Side-chain swaps in a minibinder against a Rhizobium ArsR/SmtB family transcription factor

Target sequence: MDDLGRTSIQNAREITHLLKMIAHPTRVLILLLLVDEAKTVSDIQQSVGVPQAMVSQHLAQLRTANVLARRKVGRSAYYEVADPRIKPLLRLLQFPSSKRDA

Starting binder: MSEKEKEIKEELKEFGKEVFGVSEDEAEEFGKNMLLIKLLLMGEPSAEKIKEMEDKYGSEDKTFQYHLEYVAEMKKKGKPPSLESFVKFVKKKQ

Folding the sequences together gives this model.
Amino acid sequence: MDDLGRTSIQNAREITHLLKMIAHPTRVLILLLLVDEAKTVSDIQQSVGVPQAMVSQHLAQLRTANVLARRKVGRSAYYEVADPRIKPLLRLLQFPSSKRDA
Amino acid sequence: MSEKEKEIKEELKEFGKEVFGVSEDEAEEFGKNMLLIKLLLMGEPSAEKIKEMEDKYGSEDKTFQYHLEYVAEMKKKGKPPSLESFVKFVKKKQ
């Protein structure tokens, strides 16, 4: 599927809005943490350098924008990437030689 | 903005116009946002971009500061940055 090959006007407006929502240091890192695995707010907070309340604010804003989805399992809330454009976008922009570290 | 960053931004603007049909009116913001995301992923922002981001985010968001420290450390060590090693770096700082 060409995830970025829709009609030009709708695609341009949608991708521009998506970029505005995610072009923030903490939001980019949250998306990287979630791209392959759903995580709780506590798990995310341990990996980013902001207080948990601020993590929660970023997550809520990204959920409202349909970038993330929230699933409640028991008393825990998990977040996961919901917008299928996120993973291809991050791969497009990401540094490709990261696997040498593994 | 450094000369290299200006070149990358212009490439991202053209990419946005050619691939996504971004108008000229929106191309500058598209390119700026793409550059920010790319710099966060690759980690070589200029001194001017660092100051801009510190002015905008630095008092509220230590993640940017950790990212800058991490990239500098990886450059000193001659190691490529990766998400996994950045997460380990941040955990050590906490």

The site is largely helical and hydrophobic. Binder helix 2 lies across target Leu19, Ala23, Val28, Leu32 and Leu93, while helix 1 reaches target Ile15 and Leu92. The rest of the binder meets target His24 to Thr26, Leu29 and the stretch from Gln46 to Val50.

Nothing here is measured: all structures and effects on binding are a model's predictions. Each mutant carries one or more swaps in the binder and is compared with the baseline, the best design so far.

Gly21→Leu + Leu36→Val + Leu41→Phe + Lys62→Leu scores below the starting design. Binder Leu41 sits among target Val28, Leu32, Leu90, Leu93 and Gln94, and Leu36 rests on target Ala23; the other two positions make only glancing contact. The mutant has no reliable modelled pose. A phenyl ring may crowd the pocket around position 41, but the swaps cannot be judged separately.

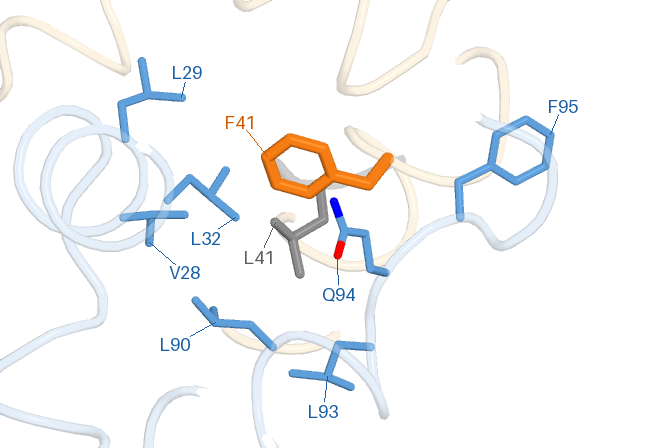
Leu41→Phe overlaid on the baseline pose, with the old side chain gray, the new one orange, and target residues including Val28, Leu32 and Leu93 blue. Only one of the repeated predictions is pictured each time, with dashes for its possible hydrogen bonds; only those that persist from model to model count as bonds in the text.

Asn33→Glu ranks higher and becomes the baseline. This helix 2 position lies against target Ala23 before and after, but the binder shifts. Its Glu11 and Leu12 reach target Leu92 and its Phe15 reaches target Pro88, while contacts with target Ile15 and Lys20 drop away. The gain may come from this reseating, or from glutamate's greater preference for helices; no new salt bridge appears.

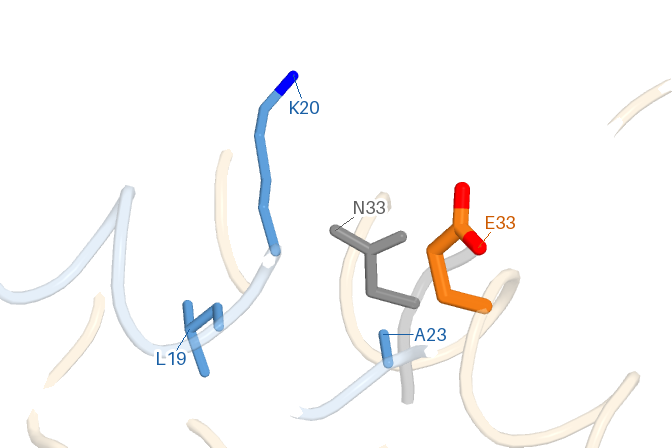
Asn33→Glu beside target Leu19, Lys20 and Ala23.

Lys62→Leu, on its own, scores far below the baseline. The lysine, in helix 4, only grazes target Gly49 and Val50, yet with leucine there the model cannot place the binder with confidence. So light a contact does not explain the drop.

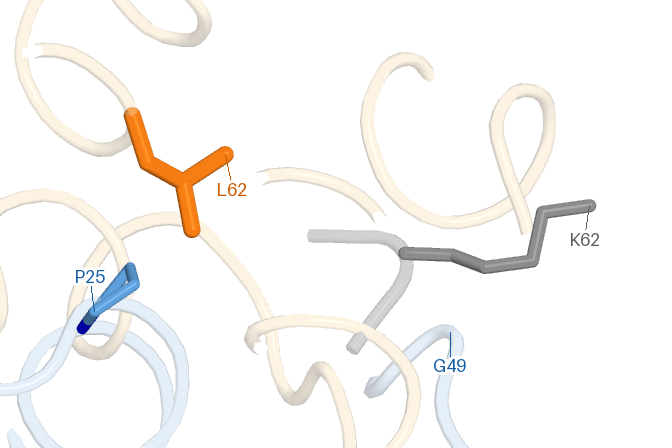
Lys62→Leu overlaid on the baseline pose, near target Pro25 and Gly49.

Glu11→Ala ranks much lower. The glutamate, in helix 1, leans on target Leu92, and the alanine mutant has no dependable pose. Alanine removes both reach and charge, and it is unclear which matters.

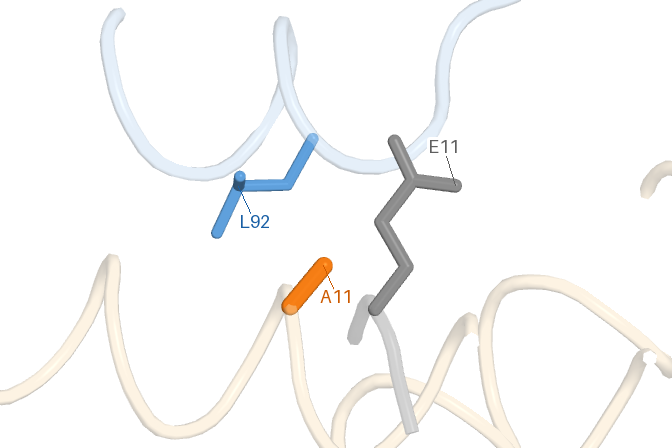
Glu11→Ala next to target Leu92.

With Asp61→His, the design scores below the baseline. The aspartate, in the loop before helix 4, hydrogen-bonds to target Thr26 and touches target Met54. Histidine keeps no stable contact, and the binder moves toward target Ile15 and Leu19, losing helix 1 contacts with target Arg85, Leu89 and Leu92. The short carboxylate probably helps set the binder's position.

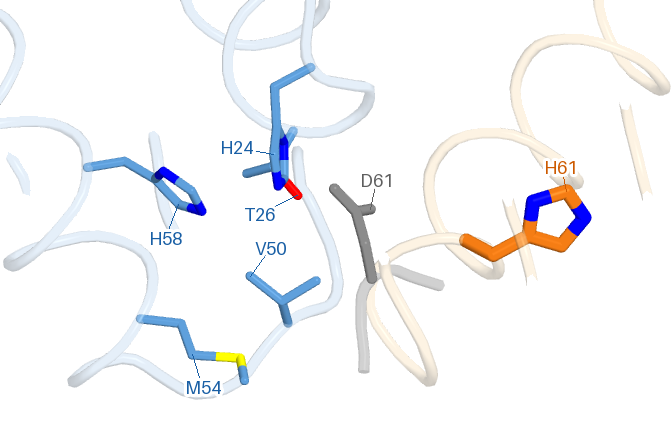
Asp61→His among target His24, Thr26, Met54 and His58.

Asp61→Met ranks far lower than the baseline. No convincing pose emerges. Methionine is a poor substitute for a carboxylate in the hydrogen bond to target Thr26, and together with the histidine result this suggests that the spot suits a small, negatively charged acceptor.

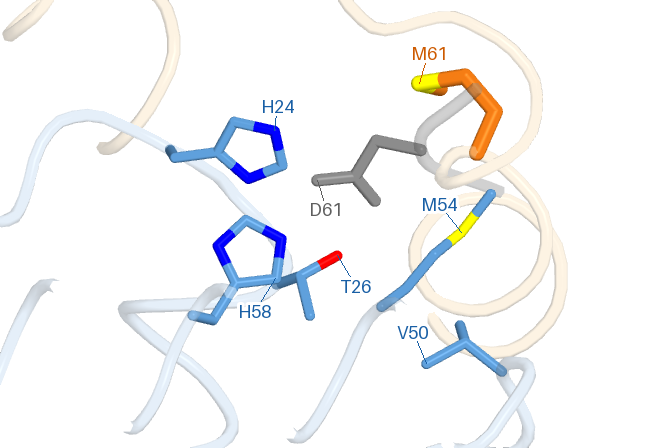
Asp61→Met with target His24, Thr26, Val50, Met54 and His58.

Glu11→Asn + Val19→Arg + Ile37→Gln + Gln94→Lys scores far below the baseline. Binder Ile37, in helix 2, nestles against target Ala23, His24, Pro25 and Val28. Binder Val19 meets target Arg85, Glu11 meets target Leu92, and the terminal Gln94 is barely engaged. The mutant's placement is uncertain. An amide in a mostly nonpolar patch and an arginine facing another arginine are both plausible costs, though neither is isolated.

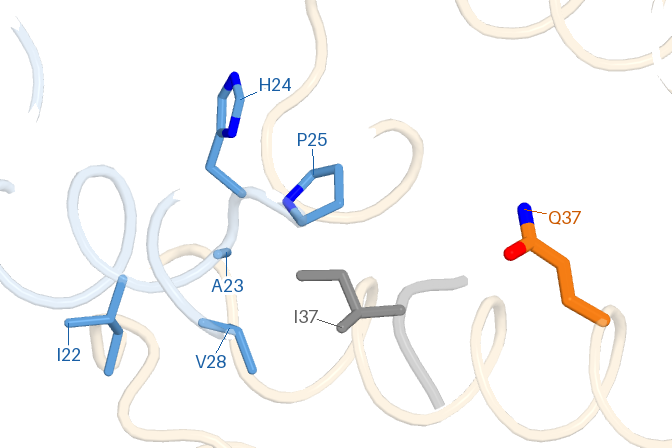
Ile37→Gln overlaid on the baseline pose, against target Ile22 to Pro25 and Val28.

Met42→Gln + Lys62→Leu + Thr63→Val + Tyr66→Asn scores far above the baseline, and all four swaps are carried forward. In binder helix 2, position 42 moves from target Gln94 to Phe95 and Pro96. In helix 4, Leu62 lies against target Val50 and Pro51, a loop the lysine only brushed. Binder Val63 gives up threonine's hydrogen bond to target Thr26 but fits against target Thr26, Val48 and Val50. Binder Asn66 replaces tyrosine's packing on target Gly49 with a hydrogen bond to its backbone.

Helix 4 thus appears better matched to this loop, offering nonpolar groups to its side chains and an amide to its backbone. No single swap can take the credit. Lys62→Leu ranks far lower alone, so its effect seems to depend on the accompanying changes.

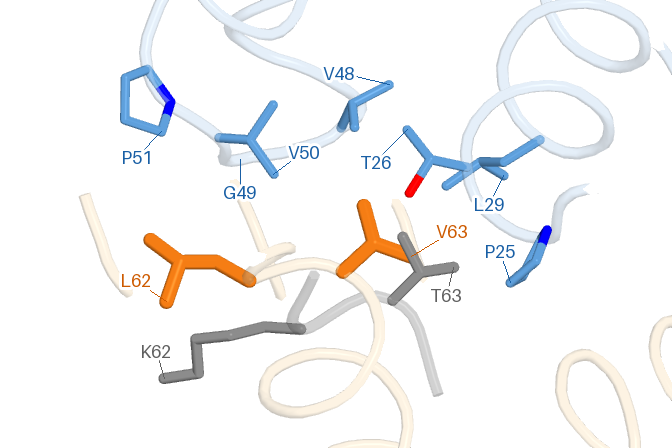
Thr63→Val and Lys62→Leu near target Thr26 and Val48 to Pro51.

Leu12→Arg + Phe20→Val + Tyr57→Thr + Asp61→His ranks far lower than the new baseline. Before the swaps, binder Leu12 touches target Leu92 and Leu93, and binder Phe20 covers target Leu18, Leu19 and Arg85. Binder Tyr57 and Asp61 hydrogen-bond to the target's Ala23 backbone and Thr26, respectively. The model finds no trustworthy pose, perhaps because packing and polar anchors are disturbed together.

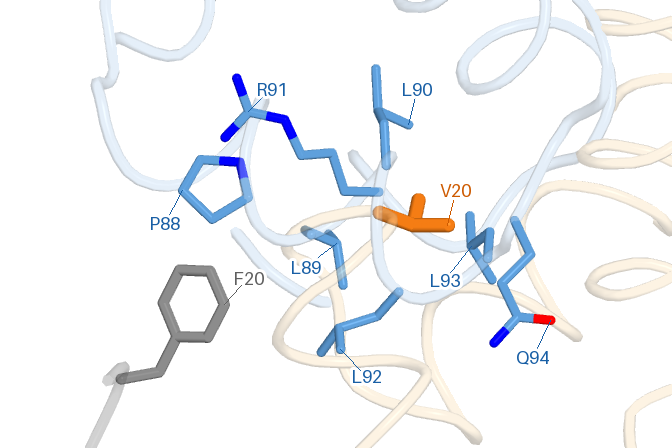
Phe20→Val overlaid on the baseline pose, with target Pro88 to Gln94.

His67→Phe scores far below the baseline. Neither side chain at this helix 4 position holds a contact with the target. Elsewhere, binder Ile8, Leu12 and Leu41 lose touch with target Gln94, Leu93 and Val28, respectively. The effect looks indirect, and the local contacts do not account for it.

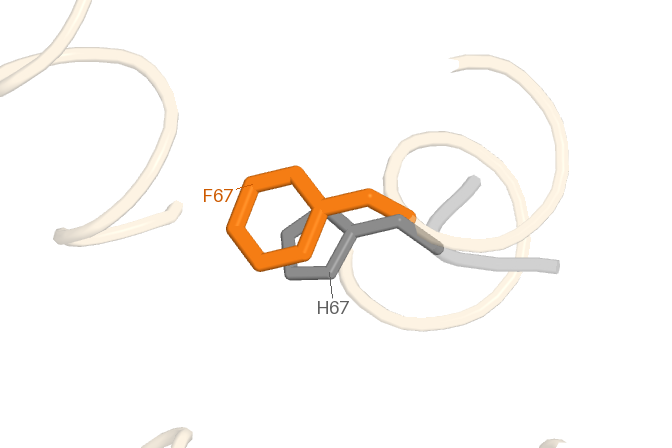
His67→Phe, with no target residue close enough to draw.

The Leu62→Phe mutant ranks lower. Leucine spans target Val50 and Pro51, whereas the ring touches only Val50, and neighbouring binder Val63 loses its own contact with that valine. Binder Asp61 gains a hydrogen bond to target His24, and Glu11 regains target Leu92, without making up the difference. The bulkier ring probably fits this loop less well.

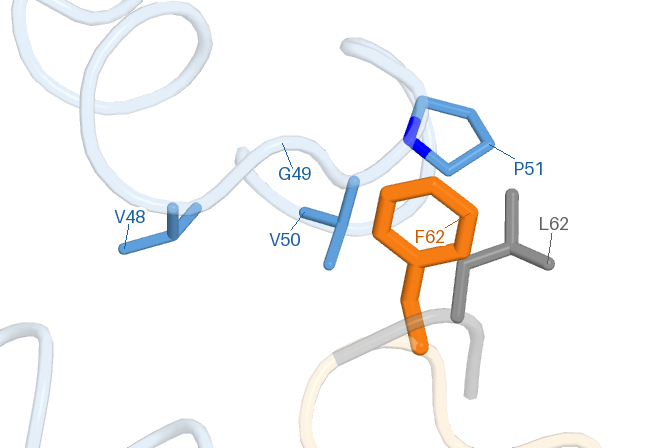
Leu62→Phe beside target Val48 to Pro51.

Met34→Trp scores far below the baseline. From helix 2, the methionine reaches between target Ile22, Ala23, Val28 and Leu93; with tryptophan, the complex cannot be modelled confidently. A space that accepts a flexible, unbranched chain is likely too tight for a rigid indole.

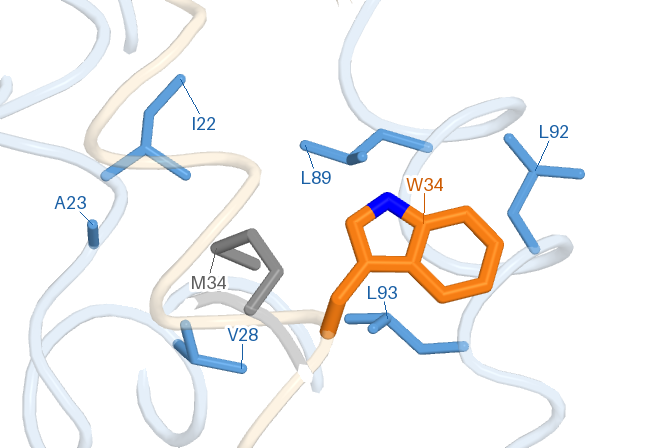
Met34→Trp overlaid on the baseline pose, among target Ile22, Ala23, Val28 and Leu93.

Phe30→Met ranks much lower. The phenylalanine, one turn from Met34 in binder helix 2, bridges target Leu19 and Leu89, and the mutant has no reliable placement. Since methionine is also hydrophobic, the ring's breadth and rigidity may be what this position needs.

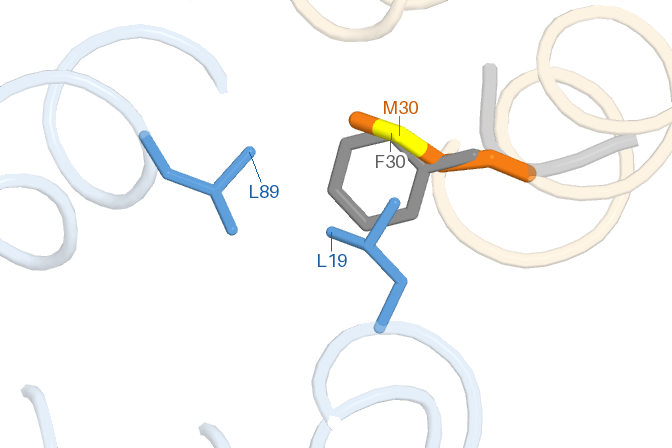
Phe30→Met with target Leu19 and Leu89.

Lys9→Leu scores above the baseline and is kept. Neither residue, in helix 1, makes lasting contact with the target. Binder Lys38 gains hydrogen bonds to the backbone of target Leu92 and Phe95, and Glu11 returns to target Leu92, while binder Ile8, Leu12 and Val22 lose target Gln94, Leu93 and Leu19, respectively. Leucine may alter the binder's internal packing, though the contacts do not establish a cause.

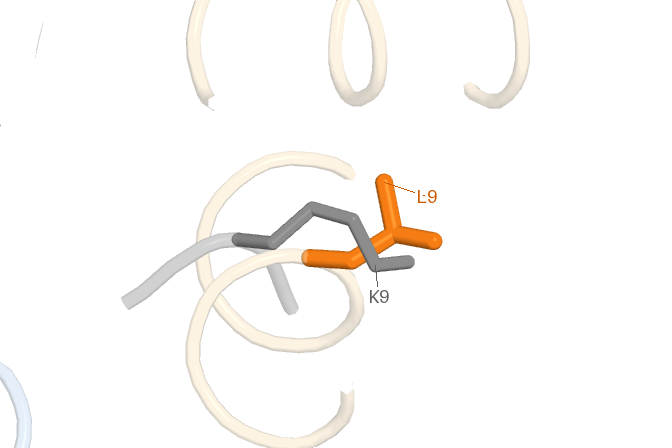
Lys9→Leu, with no target residue within drawing range.

With Glu33→Met, the design ranks far lower. The glutamate sits against target Ala23, and methionine leaves the pose unresolved. Both asparagine and glutamate support a modelled complex here, so the position may prefer a polar tip despite its nonpolar partner.

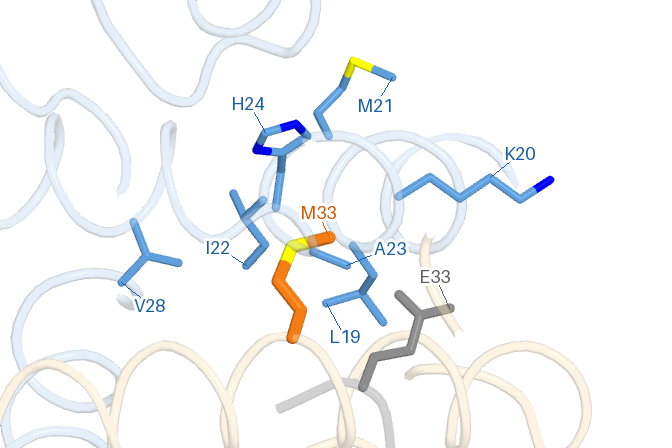
Glu33→Met overlaid on the baseline pose, near target Leu19 to His24.

His67→Phe, now made on the baseline containing Leu9, ranks higher and is carried forward. The histidine only skims target Leu29, while the phenyl ring settles against target Leu29 and Phe95, both suitable hydrophobic partners. Binder Phe86 gives up target Leu29, and binder Phe30 gains target Ala23. Binder Lys38 trades its hydrogen bond to the target's Phe95 backbone for bonds to the target's Leu93 backbone and Gln94.

The same swap scores far below the earlier baseline, which differs only at position 9. That change may adjust the complex enough to bring the ring within reach of the target.

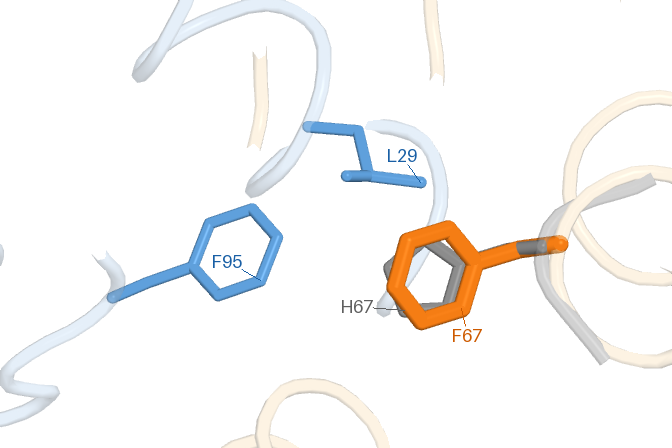
His67→Phe with target Leu29 and Phe95.

Phe15→Gln + Glu26→Asp + Ser82→Gln + Lys91→Gln scores far below the baseline. Binder Phe15 covers target Pro88, Leu89 and Leu92, of which glutamine retains only Leu92. The shorter Asp26 loses the hydrogen bond to target Thr16, and Gln82, in a binder loop, keeps target Pro96 but loses Ser98. Position 91 stays at the fringe of target Gln46. Binder Phe20 also slides from target Leu18 and Leu19 to Ile15, Pro88 and Leu89. The lost ring and hydrogen bond are likely contributors, in unknown shares.

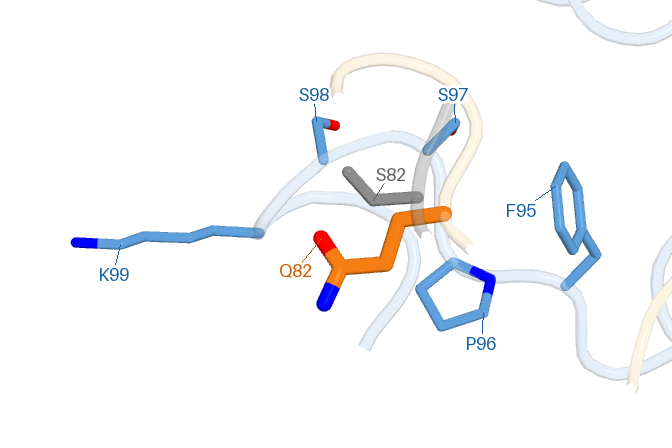
Ser82→Gln alongside target Phe95 to Lys99.

Leu41→Gly ranks far lower. The leucine fills a pocket lined by target Leu29, Leu32, Leu93 and Phe95, and without it no credible pose is found. Glycine presumably leaves a cavity and may also loosen helix 2.

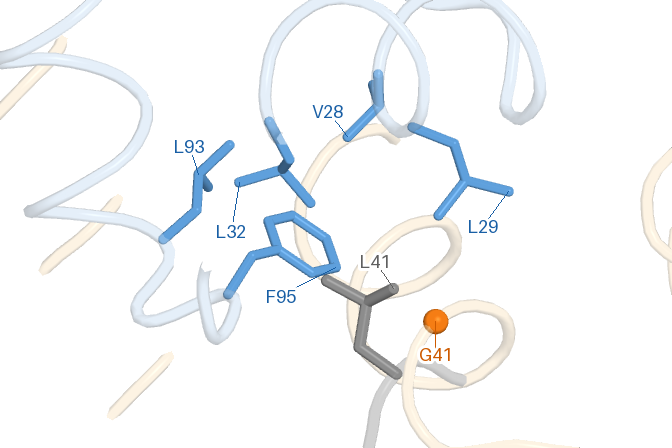
Leu41→Gly amid target Val28, Leu29, Leu32, Leu93 and Phe95.

The best design carries Lys9→Leu + Asn33→Glu + Met42→Gln + Lys62→Leu + Thr63→Val + Tyr66→Asn + His67→Phe. It ranks far higher than the start, and its interface is predicted with confidence.

Final binder: MSEKEKEILEELKEFGKEVFGVSEDEAEEFGKEMLLIKLLLQGEPSAEKIKEMEDKYGSEDLVFQNFLEYVAEMKKKGKPPSLESFVKFVKKKQ

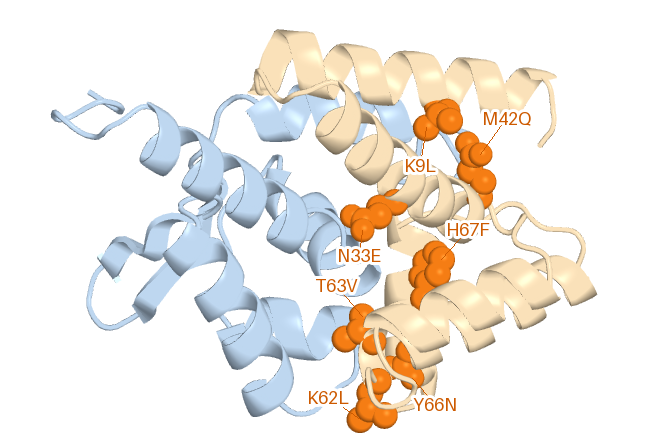
The whole final complex, with the target pale blue, the binder pale orange, and side chains that differ from the start as orange spheres.

Against this target, the predictions favor a closely fitted hydrophobic face on binder helix 2. It has an aromatic Phe30 across target Leu19 and Leu89, a flexible Met34 by target Ala23 and Leu93, Ile37 on target Pro25 and Val28, and Leu41 by target Leu32 and Phe95. Binder Phe15 and Phe20 extend this face, although they and Ile37 are changed only in groups. On helix 4, the favored set is Leu62 and Val63 against target Val50, with Asn66 bonding to the nearby target backbone, all introduced together with Gln42. Binder Phe67 adds packing on target Leu29 and Phe95 when Leu9 is present.

Around that core, the predictions favor keeping binder Glu11 and Glu33, and a short carboxylate at position 61, which in the final model bonds to target His24, Thr26 and His58. They disfavor much more bulk at 34, a ring at 62, loss of the ring at 30 or the side chain at 41, and methionine at 33 or 61. A swap's rank in one background should not be assumed to hold in another, as positions 62 and 67 show.